# Mutations at the Interface of a Nanobody and a *Rhodospirillales* Cysteine Hydrolase

The target is a cysteine hydrolase from *Rhodospirillales*; the chain shown may be one domain of it. The binder is a nanobody of 122 residues. Both are numbered sequentially along the chains given here, not by an antibody scheme.

Target sequence: MLTANTALLAIDVQQAFEDPFWGRRNNPEMEDRALALMAAWRDAGRPVISVKHNSVEPASTLRPGQPGNDFKPGFEPRADEVLIEKTVNAAFIGTGLELELRRRAIGQIAVFGLTTDQCVSTTARVGANLGFEVLIVGDACAAFDQKAPDGQEVTAETLHLAHLTTLNTEFGRVVESGALIASLG

Starting nanobody: QVQLQESGGGLVQAGGSLRLSCAASGNISSDAVMGWYRQAPGKEREFVASISWSGNTFYADSVKGRFTISRDNAKNTVYLQMNSLKPEDTAVYYCAVPDRWLGPPDGGLVYWGQGTQVTVSS

The predicted pose of the binder on its target:
Amino acid sequence: MLTANTALLAIDVQQAFEDPFWGRRNNPEMEDRALALMAAWRDAGRPVISVKHNSVEPASTLRPGQPGNDFKPGFEPRADEVLIEKTVNAAFIGTGLELELRRRAIGQIAVFGLTTDQCVSTTARVGANLGFEVLIVGDACAAFDQKAPDGQEVTAETLHLAHLTTLNTEFGRVVESGALIASLG
Amino acid sequence: QVQLQESGGGLVQAGGSLRLSCAASGNISSDAVMGWYRQAPGKEREFVASISWSGNTFYADSVKGRFTISRDNAKNTVYLQMNSLKPEDTAVYYCAVPDRWLGPPDGGLVYWGQGTQVTVSS
Repeated sequence: MLTANTALLAIDVQQAFEDPFWGRRNNPEMEDRALALMAAWRDAGRPVISVKHNSVEPASTLRPGQPGNDFKPGFEPRADEVLIEKTVNAAFIGTGLELELRRRAIGQIAVFGLTTDQCVSTTARVGANLGFEVLIVGDACAAFDQKAPDGQEVTAETLHLAHLTTLNTEFGRVVESGALIASLG
Repeated sequence: QVQLQESGGGLVQAGGSLRLSCAASGNISSDAVMGWYRQAPGKEREFVASISWSGNTFYADSVKGRFTISRDNAKNTVYLQMNSLKPEDTAVYYCAVPDRWLGPPDGGLVYWGQGTQVTVSS
């Protein structure tokens, strides 16, 4: 299942997603599962890459210097881990992520974080197009309730499942955190 | 279209209190989040606090424990109770209603009030 140097990408696990602006979220256990993944990757000596979103939007709490920009507790990169800072949805765009992976001969990435339907989905799709093998750790991702263009409510669960479904058929493989942790061993 | 009118600013001595109000009118979504931002001279506008329709709150670290955001849904009004004021709280305070339909990285349309000046003298 895993190559020896599969990198774990933690996408946008930042304080801003606690702002009521985002609304109701699915998967309340996401952070616990994600922390277990990070601990297991670090214990195995495998690469952990943290991705931070730095919004350019004036009102966003994801802007640098705003309280929401900080990583959630436990998701801070270690001094010897790569930090990628991005201003758009895909972690590969306008960043050094592809170069970091290529220089280390990393061909497989495991991706988790926030949100399933935005930065996780976009990063996974771009990564697949760049030729990486992508694992999407579905139970370590989450989405938020949104409204459709006609005003109809679309639940976090619906968005999460829809995006995992399309990711799994074309761009990578949806996996569970427990299975990945067991594979390390 | 949403229109926002702030009131309650003024001059206060350090350690004092002020209560800001913002009345919203127009087509406000039933799930709208309302918030306060501030901008000191020569600085970027910064987030202060937000509150959901159901009362969930989020605060900037610099104001936690001193400021309280609340809302009266019947009046479409949001309040900011500011206690233990410090000179560094001096700023123009803006009421905001962010449009949650545009998620990250796109913060979307934000309706702003005209702002109310808060000045904290030492």

## The site

Every structure and every binding outcome below is a computer prediction; none has been measured.

The modelled site centres on the target's Phe21, with Pro20 and Trp22 beside it. Acidic residues surround this nonpolar patch: Glu18 and Asp19 nearby, Glu57 in a loop, and Glu153 on a strand. The loop from Ser55 to Arg63 supplies polar groups and exposed backbone.

In the starting nanobody, Val33 of CDR1 rests on Pro20 and Phe21, while Phe58 of CDR2 covers Glu18, Asp19 and Pro20. Ser50 hydrogen-bonds to Asp19. In the framework, Phe47 and Tyr37 engage the target's loop, and Glu44 pairs with Arg63. CDR3 brings Pro98 to Phe21, Arg100 to Glu153, and Pro105 to His53. Its Asp106 sits near Glu57, which has the same charge.

## Pro105→Ile

The first variant carries one CDR3 mutation, Pro105→Ile, and is predicted to be clearly helpful. Pro105 lies against the target's His53; Ile105 instead makes slight contact with Phe21 and Trp22. Neighbouring Pro104 exchanges Gln118 for Asp145 and Gln146. A larger nonpolar side chain may suit the nonpolar patch, but such light contacts explain the gain only in part. Ile105 joins the incumbent.

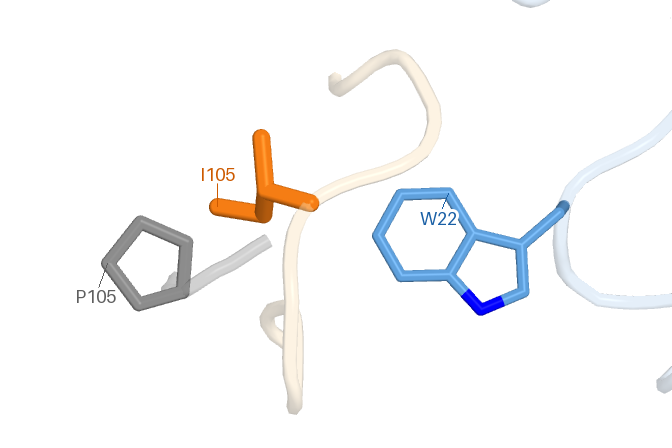
Close-up of Pro105→Ile near the target's Trp22, with the old side chain in gray, the new one in orange and the target in blue; the old binder is laid onto the new pose. These views use one predicted model apiece and draw its polar contacts as dashes; the text goes by what most predictions agree on, which may be fewer bonds.

## Pro98→Arg

Pro98→Arg, also in CDR3, is predicted to be helpful by a large margin over the incumbent. Pro98 touches only the target's Phe21. Arg98 keeps that contact, reaches Ala59 and forms a salt bridge with Asp19. The likely reason is charge: a basic side chain now meets an acidic one beside the nonpolar patch. Elsewhere, the binder's Asp31 pairs with Lys147, and Arg100 moves onto Phe21. Arg98 is carried forward.

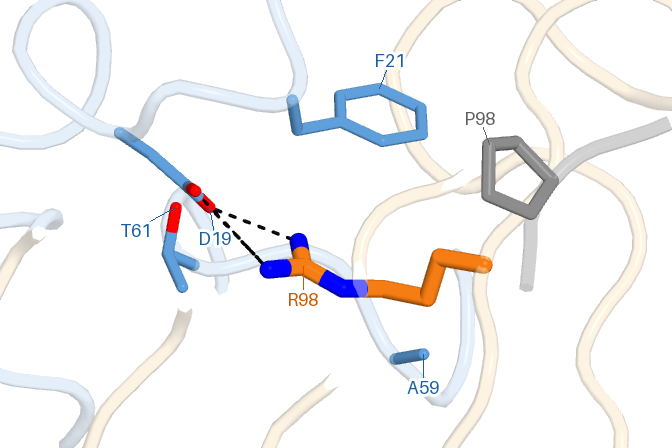
Close-up of Pro98→Arg with the target's Asp19, Phe21, Ala59 and Thr61.

## Trp53→Tyr, Asn56→Tyr and Arg100→Lys

This variant combines two CDR2 mutations, Trp53→Tyr and Asn56→Tyr, with Arg100→Lys in CDR3. Together they are predicted to be harmless, leaving the incumbent unchanged. Residue 53 has no steady target contact before or after, and residue 56 only grazes Pro20 in both forms. Lys100 retains the positive charge, the contacts with Phe21 and Trp22, and side-chain hydrogen bonds to the backbone of Trp22 and Asp145, losing only the one to Phe21. That conservation probably accounts for the small effect.

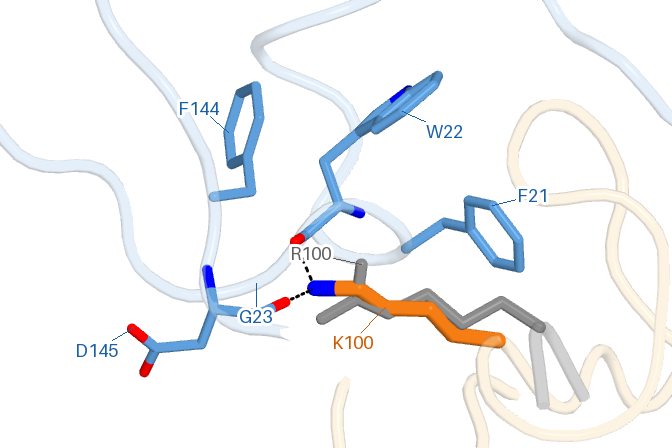
Close-up of Arg100→Lys with the target's Phe21, Trp22, Gly23, Phe144 and Asp145.

## Pro104→Trp

Pro104→Trp is predicted to be harmful, though not drastically so. Both side chains lie against the target's Glu57, so the direct contact survives. Arg98, however, loses its contact with Ala59. A plausible reading is that tryptophan adds bulk without answering the charge of Glu57. The incumbent keeps Pro104.

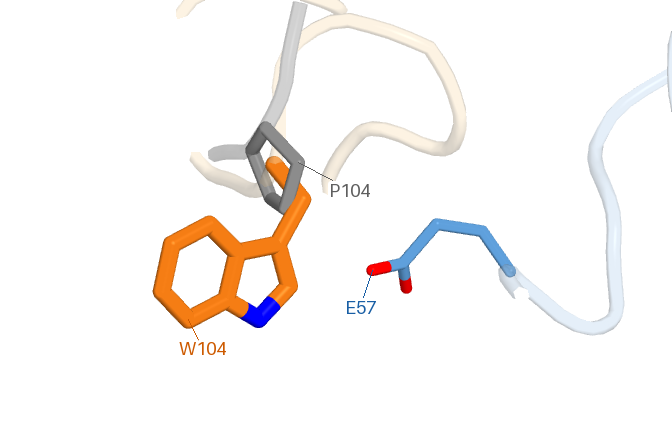
Close-up of Pro104→Trp with the target's Glu57.

## Arg98→His

At position 98, Arg98→His is predicted to be severely harmful. Arg98 pairs with the target's Asp19 and also covers Phe21 and Ala59; His98 retains only Phe21. Histidine is shorter and usually carries little positive charge, which probably explains the lost salt bridge and much of the damage. Arg98 therefore stays in the incumbent.

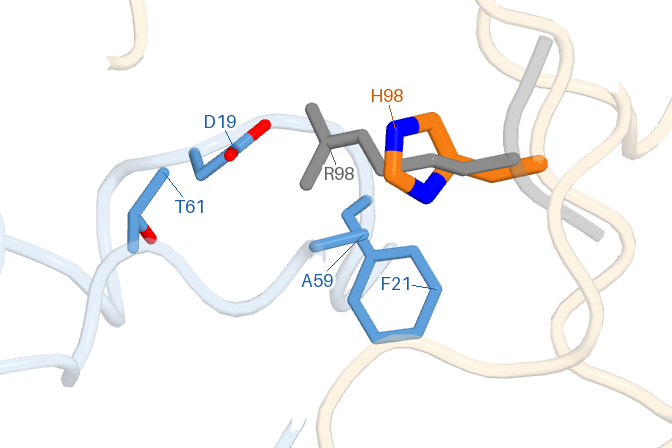
Close-up of Arg98→His with the target's Asp19, Phe21, Ala59 and Thr61.

## Asn56→Ser, Arg98→Val and Ile105→Pro

Here Asn56→Ser in CDR2 is combined with Arg98→Val and Ile105→Pro in CDR3, and the set is predicted to be harmful. Val98 still touches the target's Phe21 but cannot pair with Asp19. Pro105 gives up a contact with Gln118 for faint ones with Phe21 and Trp22, while residue 56 merely grazes Pro20 in either form. Loss of the charge at position 98 is a likely contributor, but the three effects cannot be separated. None of the mutations is kept.

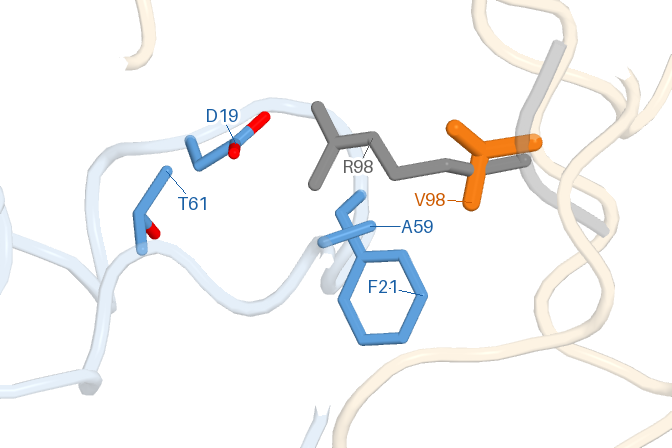
Close-up of Arg98→Val with the target's Asp19, Phe21, Ala59 and Thr61.

## Asp106→Asn

Asp106→Asn, in CDR3, is predicted to be severely harmful. In the incumbent, Asp106 touches the target's Trp22, hydrogen-bonds to Ser55 through its side chain and to Ser60 through its backbone, and sits near like-charged Glu57. The model yields no pose for the variant reliable enough to show what replaces these contacts. Since asparagine is almost the same size, the missing negative charge is the natural suspect, even with Glu57 close by. Asp106 remains.

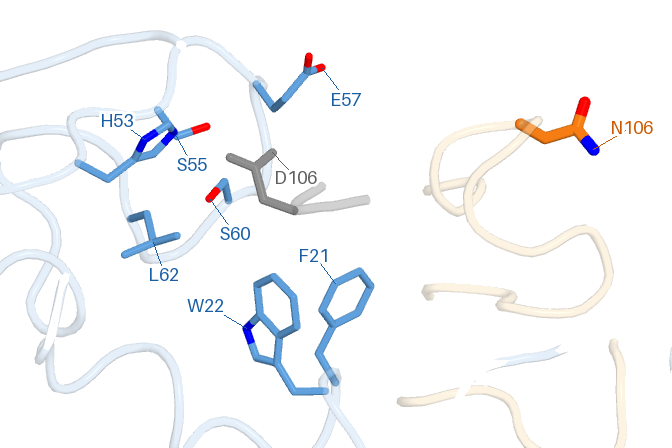
Close-up of Asp106→Asn, laid onto the earlier design's pose, with the target's Phe21, Trp22, His53, Ser55, Glu57, Ser60 and Leu62.

## Phe58→Val

In CDR2, Phe58→Val is predicted to be severely harmful. Phe58 spreads over the target's Gln15, Glu18, Asp19 and Pro20. No trustworthy pose emerges for Val58, so its own contacts remain unknown. Valine is smaller and lacks an aromatic ring, and probably cannot cover the same surface. The incumbent retains Phe58.

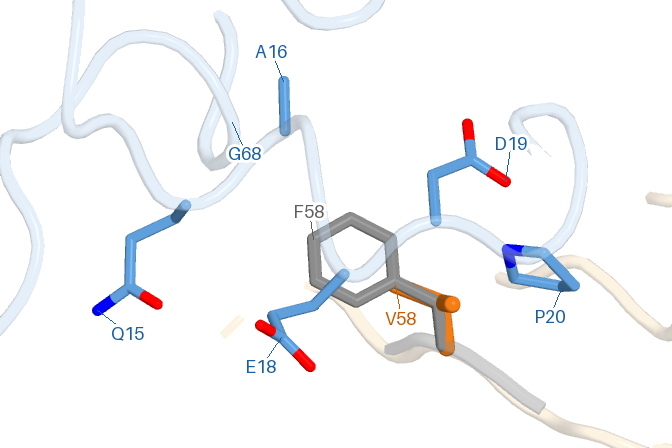
Close-up of Phe58→Val, laid onto the earlier design's pose, with the target's Gln15, Ala16, Glu18, Asp19, Pro20 and Gly68.

## Asp106→Ser

Asp106→Ser is likewise predicted to be severely harmful to the incumbent. The contacts at stake are the same as for asparagine: the target's Trp22, Ser55 and Ser60. Again the pose is too uncertain to interpret. Serine can hydrogen-bond but is smaller and uncharged, so polarity alone seems not to replace aspartate here. The mutation is dropped.

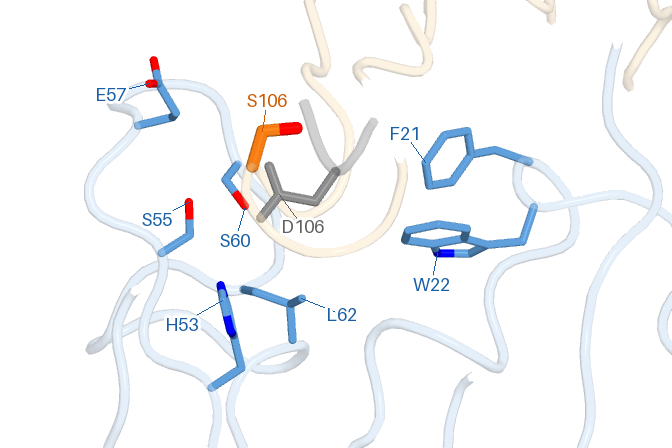
Close-up of Asp106→Ser with the target's Phe21, Trp22, His53, Ser55, Glu57, Ser60 and Leu62.

## Arg100→Lys, Pro104→Arg and Gly108→Met

Three CDR3 mutations, Arg100→Lys, Pro104→Arg and Gly108→Met, are predicted to be clearly helpful as a set. Lys100 keeps the target's Phe21 but loses Trp22 and the hydrogen bonds to target backbone. Arg104 forms a salt bridge with Glu57, which Pro104 could only touch. Met108 covers Phe21, Ala59 and Ser60, where Gly108 barely reaches Phe21. Asp106 also gains a hydrogen bond to His53. The new opposite charge and added nonpolar surface plausibly outweigh the losses, but no single mutation can claim the gain. All three enter the incumbent.

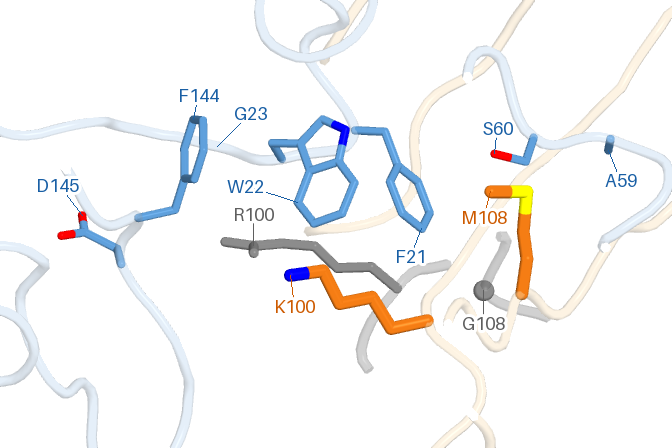
Close-up of Arg100→Lys and Gly108→Met with the target's Phe21, Trp22, Gly23, Ala59, Ser60, Phe144 and Asp145.

## Phe58→Asn

Phe58→Asn is predicted to be severely harmful. In the updated incumbent, Phe58 lies across the target's Gln15, Ala16, Glu18 and Asp19. The variant has no dependable pose from which to read new contacts. Asparagine is polar and smaller, so it probably cannot supply the broad aromatic surface that phenylalanine offers. Phe58 stays.

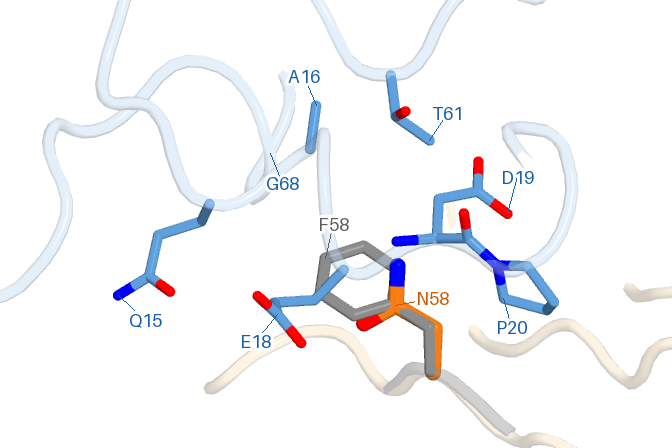
Close-up of Phe58→Asn, laid onto the earlier design's pose, with the target's Gln15, Ala16, Glu18, Asp19, Pro20, Thr61 and Gly68.

## Ala32→Ser, Ser54→Asp and Asn56→Tyr

This variant joins Ala32→Ser in CDR1 to Ser54→Asp and Asn56→Tyr in CDR2; the combination is predicted to be harmless. Residues 32 and 54 have no steady target contact in either form, and residue 56 again only brushes Pro20. Asp106 loses its contact with Ser55, without visible cost overall. The mutated positions probably lie too far from the main contacts to matter much. The incumbent is unchanged.

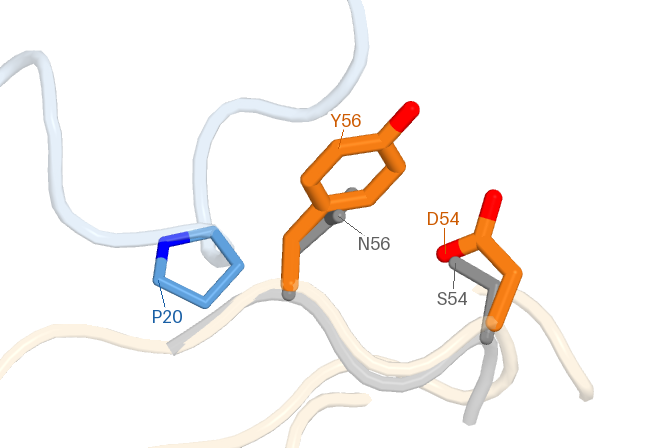
Close-up of Asn56→Tyr and Ser54→Asp with the target's Pro20.

## Ser50→Leu, Arg98→Pro and Gly107→Tyr

Ser50→Leu in CDR2, with Arg98→Pro and Gly107→Tyr in CDR3, is predicted to be severely harmful. Leu50 rests on the target's Asp19 and Pro20 but loses the hydrogen bond to Asp19; Pro98 loses the salt bridge to that same residue. Tyr107 makes only faint contact with Glu57. The whole binder also shifts, and Phe58 leaves Gln15 and Glu18. Two lost polar links to Asp19 offer a likely explanation, though the mutations' shares cannot be divided. None is retained.

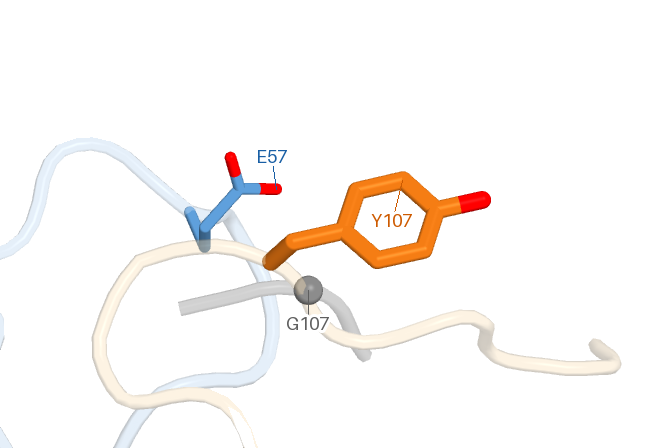
Close-up of Gly107→Tyr with the target's Glu57.

## Trp53→Tyr

Alone, Trp53→Tyr is predicted to be harmless. Neither side chain makes a steady contact with the target, and no other contact changes. The swap also preserves an aromatic residue, so a small effect is unsurprising. The incumbent keeps Trp53.

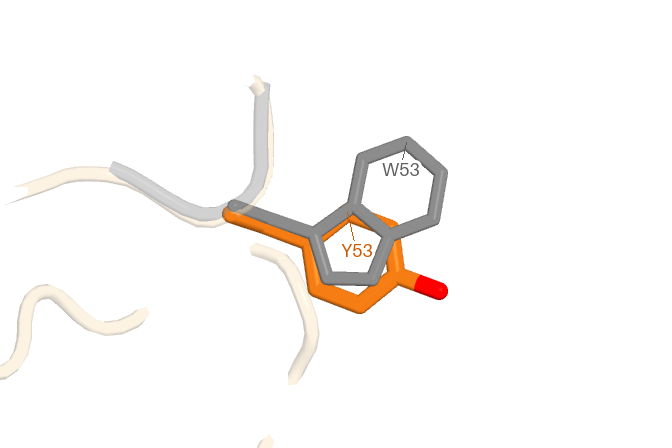
Close-up of Trp53→Tyr, with no target residue close enough to be drawn.

## Asp106→Gly

Asp106→Gly is predicted to be harmful to a plain degree. In the incumbent, Asp106 touches and hydrogen-bonds to the target's His53 and Ser55. Gly106 has no side chain with which to do either and only skims Glu57. Arg98 regains contact with Ala59, but this apparently does not compensate. Asp106 is kept.

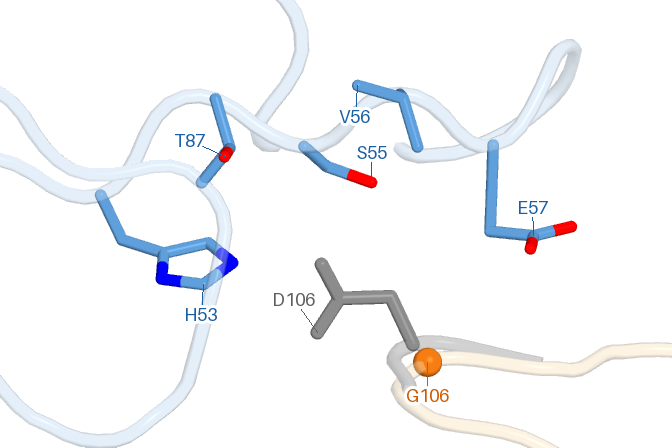
Close-up of Asp106→Gly with the target's His53, Ser55, Val56, Glu57 and Thr87.

## The final design

The last incumbent is the overall best, and its predicted binding is far better than the starting nanobody's. It carries Pro98→Arg, Arg100→Lys, Pro104→Arg, Pro105→Ile and Gly108→Met, all in CDR3.

Final nanobody: QVQLQESGGGLVQAGGSLRLSCAASGNISSDAVMGWYRQAPGKEREFVASISWSGNTFYADSVKGRFTISRDNAKNTVYLQMNSLKPEDTAVYYCAVRDKWLGRIDGMLVYWGQGTQVTVSS

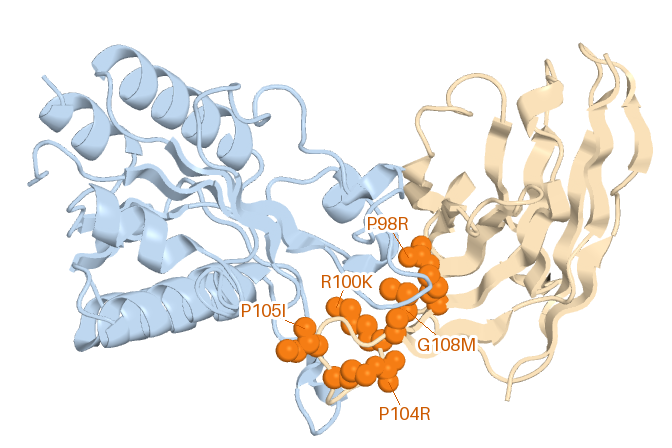
The whole final complex, with the target in pale blue, the binder in pale orange and the side chains that differ from the start as orange spheres.

## What this target wants from a binder

The predictions favor a basic side chain at binder position 98, where arginine can pair with the target's Asp19 while touching Phe21. Histidine alone fails there, and valine and proline appear only in harmful combinations. Position 58 calls for a broad aromatic side chain: phenylalanine covers the surface around Glu18 and Asp19, and both valine and asparagine are costly.

Position 106 favors aspartate, which engages His53 and Ser55. Asparagine, serine and glycine all do worse, so removing its charge to relieve nearby Glu57 is a poor bargain. At position 104, arginine is attractive because it pairs with Glu57, whereas tryptophan is harmful. Arginine's benefit, however, was seen only alongside Lys100 and Met108. Methionine at 108 looks useful for covering Phe21 and Ala59, with the same reservation. Isoleucine at 105 helps on its own, though its contacts leave the reason partly open.

Ser50 is best left to its hydrogen bond with Asp19, although leucine there was never tested alone. Position 53 tolerates tyrosine, and position 56 does so within harmless combinations; neither offers an evident route to stronger predicted binding. Overall, the predictions favor basic groups facing Asp19 and Glu57, nonpolar cover over Phe21, and an intact aspartate at 106. They disfavor small replacements for Phe58 and the loss of charge at 98.